Side-chain replacements in a minibinder directed at a zinc transporter protein

The target was the substrate-binding protein of a zinc ABC transporter from Halorubrum sp. BOL3-1, or possibly one domain of it. Its site comprised several helices and adjoining loops, offering aromatic and aliphatic side chains, exposed backbone groups and scattered charges.

Target sequence: MDGENAEVYADNAAAYRDQLEELDSEIQSVADDASKNTLFVAGHDAFQYLEDRYGLRVESLTGLSPDDQPTPRDIERAQDIIDEHGLAHVCADPLESQTAAEQLVEETDATGMLPLTAIPGQTGEWADNDWGYIEIMENINLDTLETALNA

Starting 94-residue minibinder: GSGSGSGSGSVEEYANDPAFKEIMRLIKEAAYSKDKKELAREAAEILKENYEDPEELALLIAMELDKPKNPEEFAHFEFIFFMLDMVFELEENQ

The starting binder engaged mainly through two helices. On its fourth helix, Leu59, Met63 and Asp66 lay along the target helix bearing Tyr16. On its fifth, Phe77, Ile80 and Phe81 met a hydrophobic patch around target Tyr49, Tyr133 and Met137. All structures and changes in binding described here came from computation, and are plausible estimates rather than measurements. Each step was made on the best design so far, the current lead, and compared with it.

1. Replacing Met63 with Asp and Glu78 with Asn was predicted to impair binding severely. Met63 had rested against target Asn12, Ala13 and Tyr16, while Glu78 had hydrogen-bonded to the backbone of target Phe47 and Gln48. The variant could not be placed reliably and was discarded. Lost nonpolar packing or the shorter reach of Asn could have been responsible.

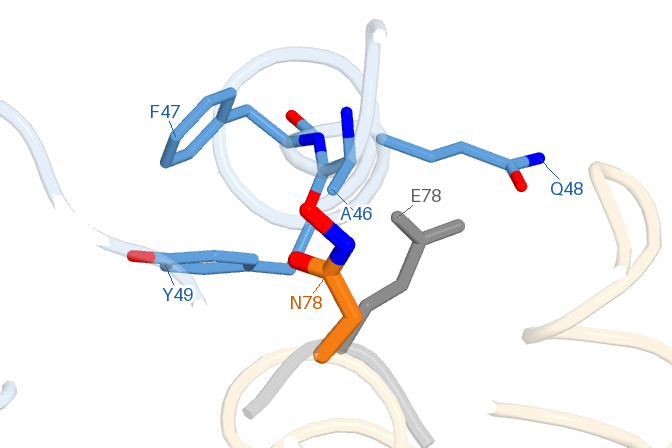
Glu78 to Asn beside target Ala46, Phe47, Gln48 and Tyr49, with the old side chain in gray, the new in orange and target residues in blue. Dashes in these pictures mark polar contacts in a single prediction; the description keeps to bonds found in a majority of the models.

2. Phe82 to Tyr was expected to enhance affinity. The ring kept its packing against target Gln48, Tyr49 and Asp52, and the residue gained hydrogen bonds to Asp52 and the backbone of the other two. The hydroxyl probably suited this polar edge, although binder Asp85 lost its salt bridge to target Arg53. This variant became the current lead.

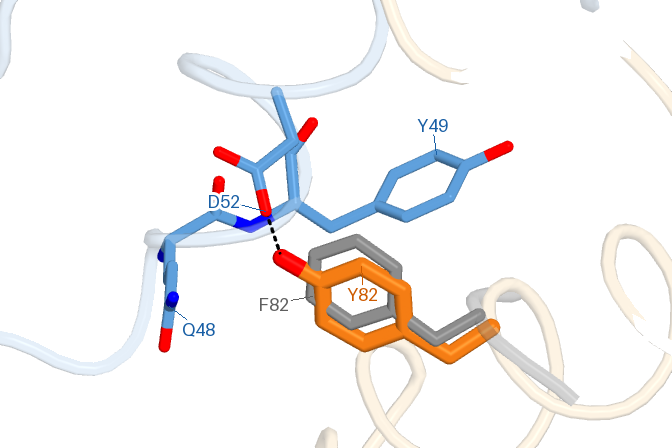
Phe82 to Tyr, with target Gln48, Tyr49 and Asp52.

3. Leu84 to Asp was expected to reduce affinity greatly, and was rejected. Both residues only grazed target Leu20, so direct contacts did not explain the loss. A carboxylate in nonpolar surroundings may have been costly to strip of water, or may have destabilized the binder's helix.

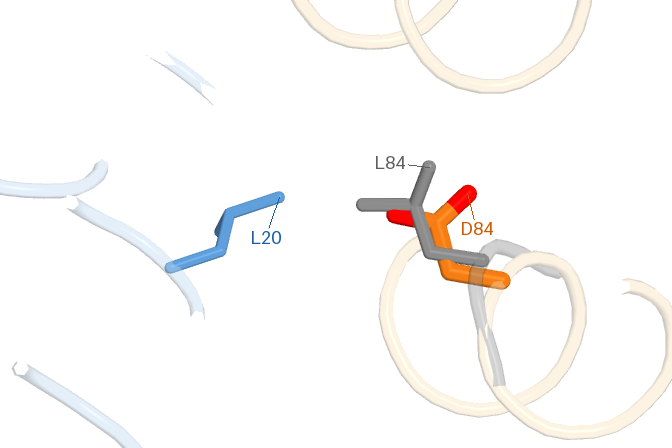
Leu84 to Asp near target Leu20.

4. Gly9 to Lys left predicted binding about the same. The glycine had brushed target Tyr9, and the lysine found no stable partner, suggesting that this loop position contributed little. The current lead was retained.

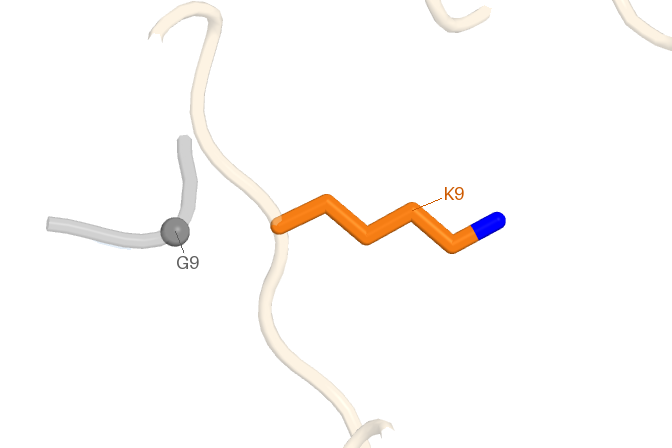
Gly9 to Lys, with the old binder laid onto the new pose and no target residue near enough to draw.

5. Together, Lys37 to Phe, Asp66 to Ile and Gln94 to Asn were predicted to impair binding greatly. Lys37 had formed a salt bridge with target Asp52, Asp66 had hydrogen-bonded to target Tyr16 and the backbone of Tyr133, and Gln94 had scarcely reached target Arg53. No dependable arrangement emerged, perhaps because hydrophobic side chains could not supply those polar links. None of the replacements was kept.

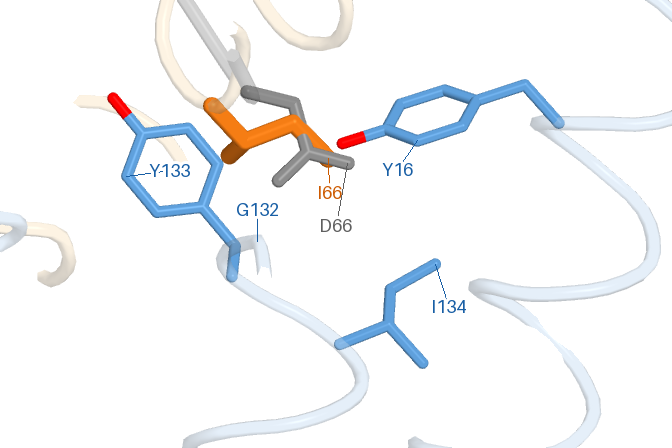
Asp66 to Ile, with the variant laid onto the earlier design's pose beside target Tyr16, Gly132, Tyr133 and Ile134.

6. Ala75 to Ile with Leu84 to Phe was expected to leave affinity essentially unchanged. Ile75 made a backbone hydrogen bond to target Tyr133, and Phe84 settled against target Tyr16 and Leu20, while binder His76 lost contact with target Ile119. Position 84 thus seemed to accept a larger nonpolar group more readily than a negative charge, but the pair was not adopted.

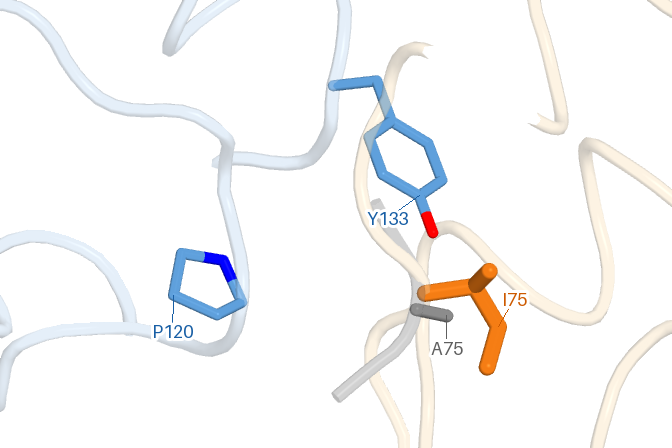
Ala75 to Ile, with target Pro120 and Tyr133.

7. Ser10 to Val and Ala75 to Val were predicted to improve binding, and both entered the current lead. Val10 remained against target Tyr9, which binder Glu13 and Leu60 now also engaged, and the backbone of Val75 hydrogen-bonded to target Tyr133. Ile75 had made that same bond without a net gain, so the bond alone was an unconvincing explanation, and neither valine could be credited separately.

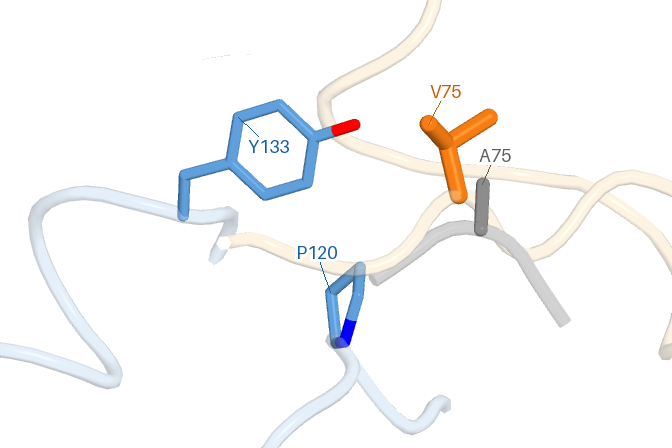
Ala75 to Val beside target Pro120 and Tyr133.

8. For Glu56 to Gln with Leu60 to Met, no appreciable change in affinity was expected. Gln56 lay against target Ala10 as the glutamate had, and Met60 kept contact with target Tyr9 but not Ala13. The charge at position 56 appeared dispensable, and the current lead stood.

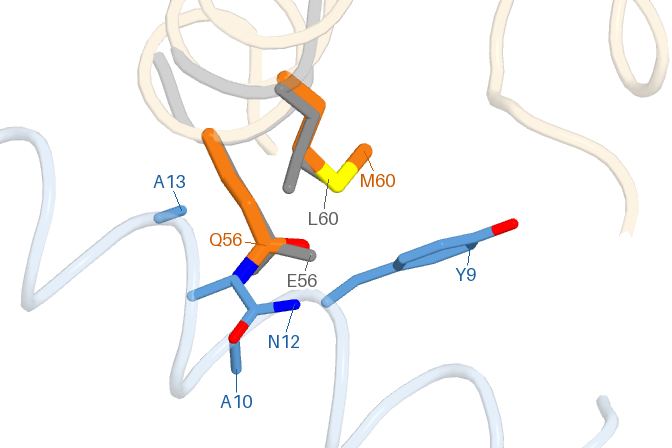
Leu60 to Met and Glu56 to Gln, with target Tyr9, Ala10, Asn12 and Ala13.

9. Glu56 to Leu and Met63 to Trp were predicted neither to improve nor to impair binding, and were set aside. Leu56 only skimmed target Tyr9 and Ala13, whereas the glutamate had rested on Ala10. Trp63 covered target Asn12 and Tyr16 just as methionine had, so its extra bulk apparently found little more to hold.

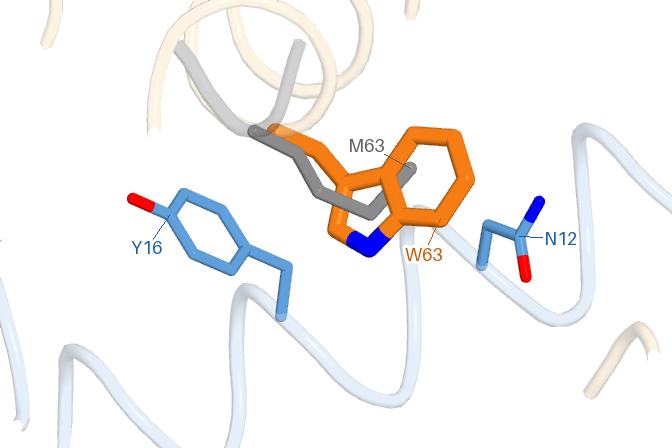
Met63 to Trp, with target Asn12 and Tyr16.

10. On its own, Glu56 to Leu made little difference to expected affinity and was not retained. Its contact with target Ala10 loosened; elsewhere, binder Met63 regained target Ala13 while binder Val10 and Glu13 lost their packing against target Tyr9. Comparison with step 9 suggested that Trp63 had also been roughly neutral.

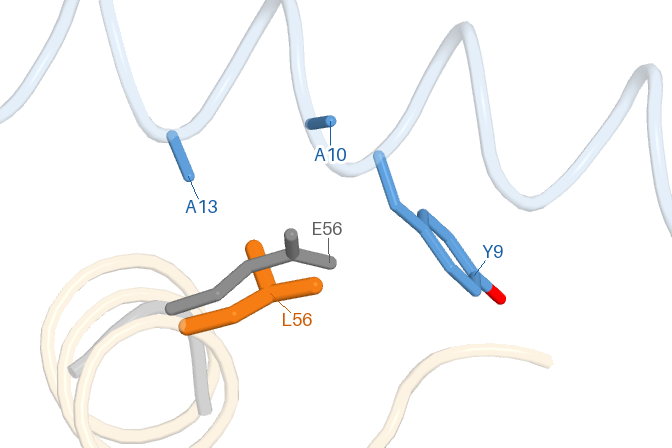
Glu56 to Leu near target Tyr9, Ala10 and Ala13.

11. The combination of Ala62 to Glu, Phe77 to Val and Glu78 to Arg was expected to reduce affinity. Phe77 had nestled among target Ala118, Ile119, Pro120, Tyr133 and Met137, whereas valine hardly reached Tyr133. In a shifted pose, Glu62 hydrogen-bonded to target Tyr16, and Arg78 bonded to the target backbone at Ala118 instead of Gln48. Loss of the ring was a plausible cause, though not isolated, and the variant was dropped.

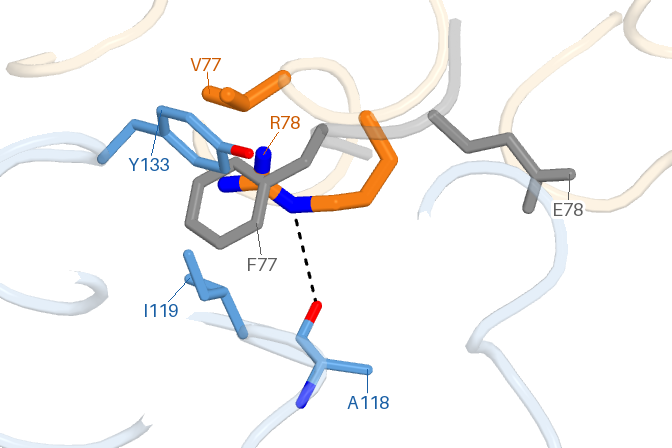
Phe77 to Val and Glu78 to Arg, with the old binder laid onto the new pose beside target Ala118, Ile119 and Tyr133.

12. Lys67 to Thr with Tyr82 to Leu was predicted to impair binding and was rejected. Threonine gave up the lysine's salt bridge and hydrogen bond to target Asp130, while leucine kept none of the tyrosine's contacts with target Gln48, Tyr49 and Asp52. The binder shifted, and its Phe77 lost a backbone hydrogen bond to target Ala118. Either replacement might have loosened the interface.

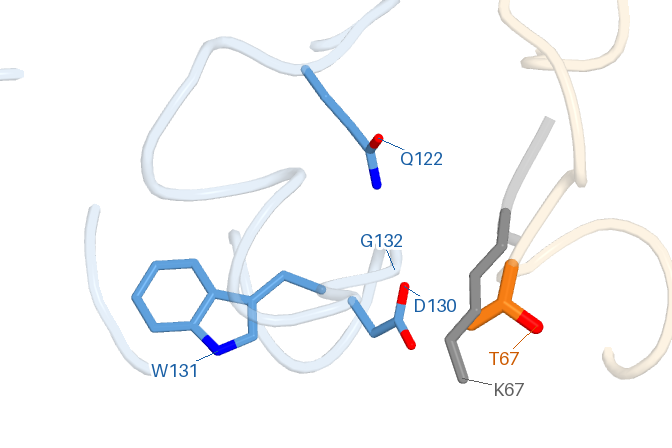
Lys67 to Thr, with target Gln122, Asp130, Trp131 and Gly132.

13. After Tyr14 to His and Glu56 to Gln, predicted binding was much as before. His14 lost only a marginal contact with target Met1, and Gln56 again preserved the packing against target Ala10. The current lead was unchanged.

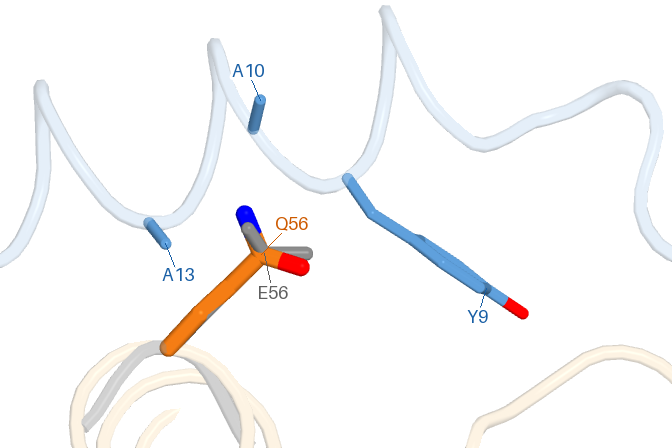
Glu56 to Gln beside target Tyr9, Ala10 and Ala13.

14. Tyr82 to His was expected to preserve affinity. Histidine stayed against target Tyr49 and Asp52 without the tyrosine's hydrogen bonds. Those particular bonds therefore seemed less essential than step 2 had implied, and a ring with polar character may have sufficed. Tyrosine remained in the current lead.

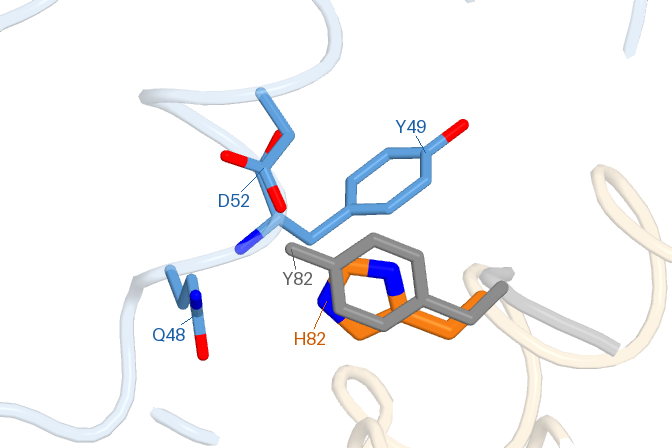
Tyr82 to His, with target Gln48, Tyr49 and Asp52.

15. Glu78 to Leu and Ile80 to Met had no clear effect on predicted binding and were not carried forward. Leu78 exchanged a hydrogen bond to the backbone of target Gln48 for packing against Tyr49, and Met80 maintained the contact with target Tyr133. The new nonpolar contact may have offset the lost polar one.

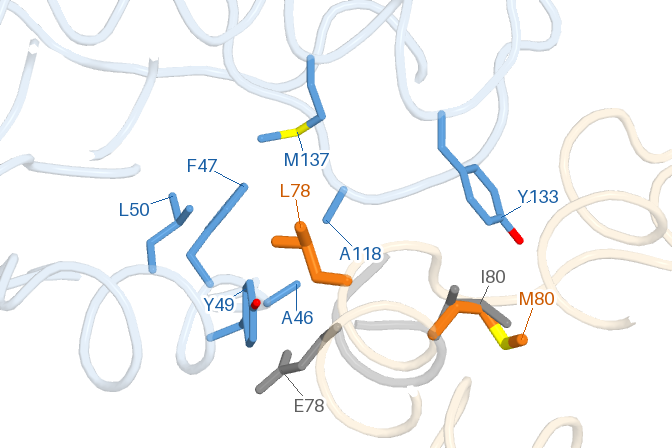
Glu78 to Leu and Ile80 to Met among target residues including Phe47, Tyr49, Tyr133 and Met137.

16. Lys36 to Arg, Glu56 to Leu and Glu92 to Lys were together expected to enhance affinity, and all joined the current lead. Their own contacts explained little: Arg36 just reached target Ala46, Leu56 grazed target Tyr9, Ala10 and Ala13, and Lys92 had no consistent partner. Elsewhere, binder Met63, Phe74 and Glu78 gained contacts with target Ala13, Gln122 and Tyr49, respectively. Since Leu56 alone had been neutral, the gain presumably required at least one of the other replacements.

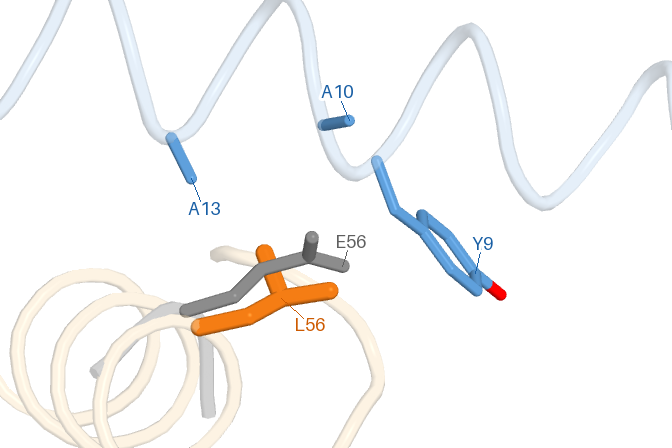
Glu56 to Leu, with target Tyr9, Ala10 and Ala13.

17. Glu13 to Leu with Asp66 to Leu was predicted to impair binding, and the pair was discarded. Position 13 stayed marginal. Leu66 lay against target Tyr133 and bonded to it backbone to backbone, but lost the aspartate's hydrogen bond to target Tyr16. As in step 5, this suggested a preference for a polar side chain here, although Asp66 was never replaced alone.

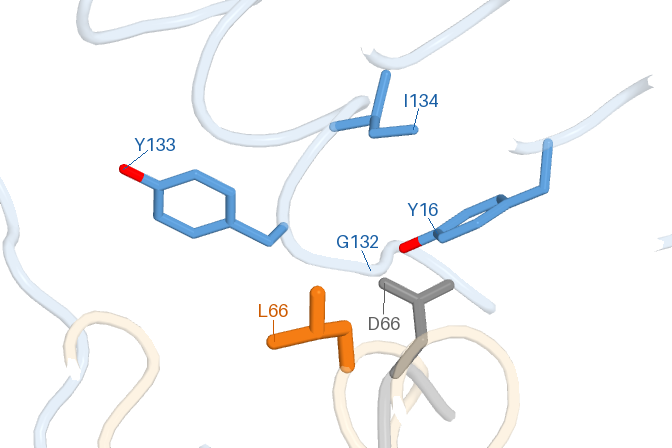
Asp66 to Leu beside target Tyr16, Gly132, Tyr133 and Ile134.

18. Lys37 to Arg left expected affinity about level. Arginine maintained the salt bridge to target Asp52, so either positive side chain apparently served, and the lysine was kept.

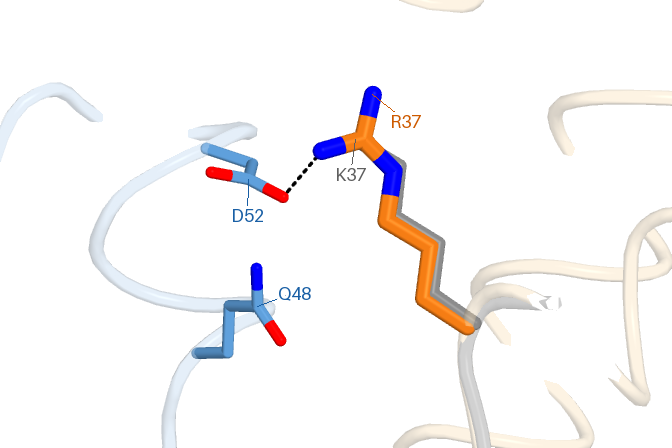
Lys37 to Arg, with target Gln48 and Asp52.

The best design overall came from step 16 and carried Ser10 to Val, Lys36 to Arg, Glu56 to Leu, Ala75 to Val, Phe82 to Tyr and Glu92 to Lys. It was predicted to bind far better than the starting design, and its interface was modelled with confidence.

Final sequence: GSGSGSGSGVVEEYANDPAFKEIMRLIKEAAYSKDRKELAREAAEILKENYEDPELLALLIAMELDKPKNPEEFVHFEFIFYMLDMVFELEKNQ

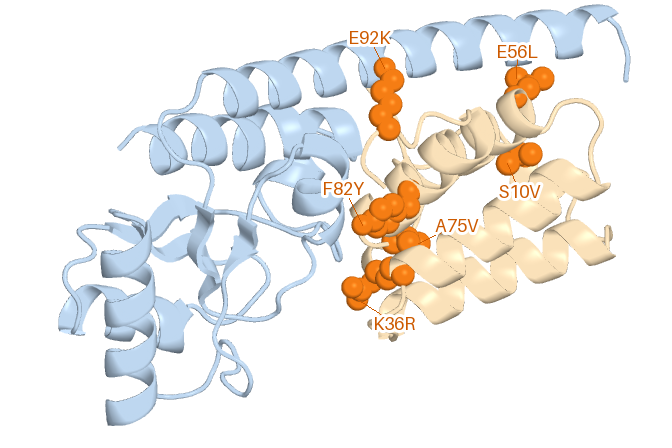
The whole final complex, with the target in pale blue, the binder in pale orange and side chains differing from the start as orange spheres.

The predictions favored an aromatic core on the binder's fifth helix, with Phe77 and Phe81 against target Tyr49, Tyr133 and Met137, supported by a nonpolar residue at position 80. Beside this core they favored a polar ring, Tyr or His, at binder position 82. Along the target's Tyr16 helix, binder Leu59, Leu60 and Met63 supplied nonpolar packing, with Met tolerated at 60 and Trp at 63. The roles of Leu59 and Phe81 were inferred from contacts alone.

Around this packing, the favored designs kept polar partners: binder Asp66 for target Tyr16 and Tyr133, Lys or Arg at 37 for target Asp52, and Lys67 for target Asp130. Binder position 56 was permissive, and 78 accepted Leu as well as Glu. The predictions argued most directly against Asp at binder position 84. Less certainly, because the replacements came in groups, they disfavored Asp at 63, hydrophobic residues at 37 or 66, Thr at 67, Asn or Arg at 78, and aliphatic side chains in place of the rings at 77 and 82.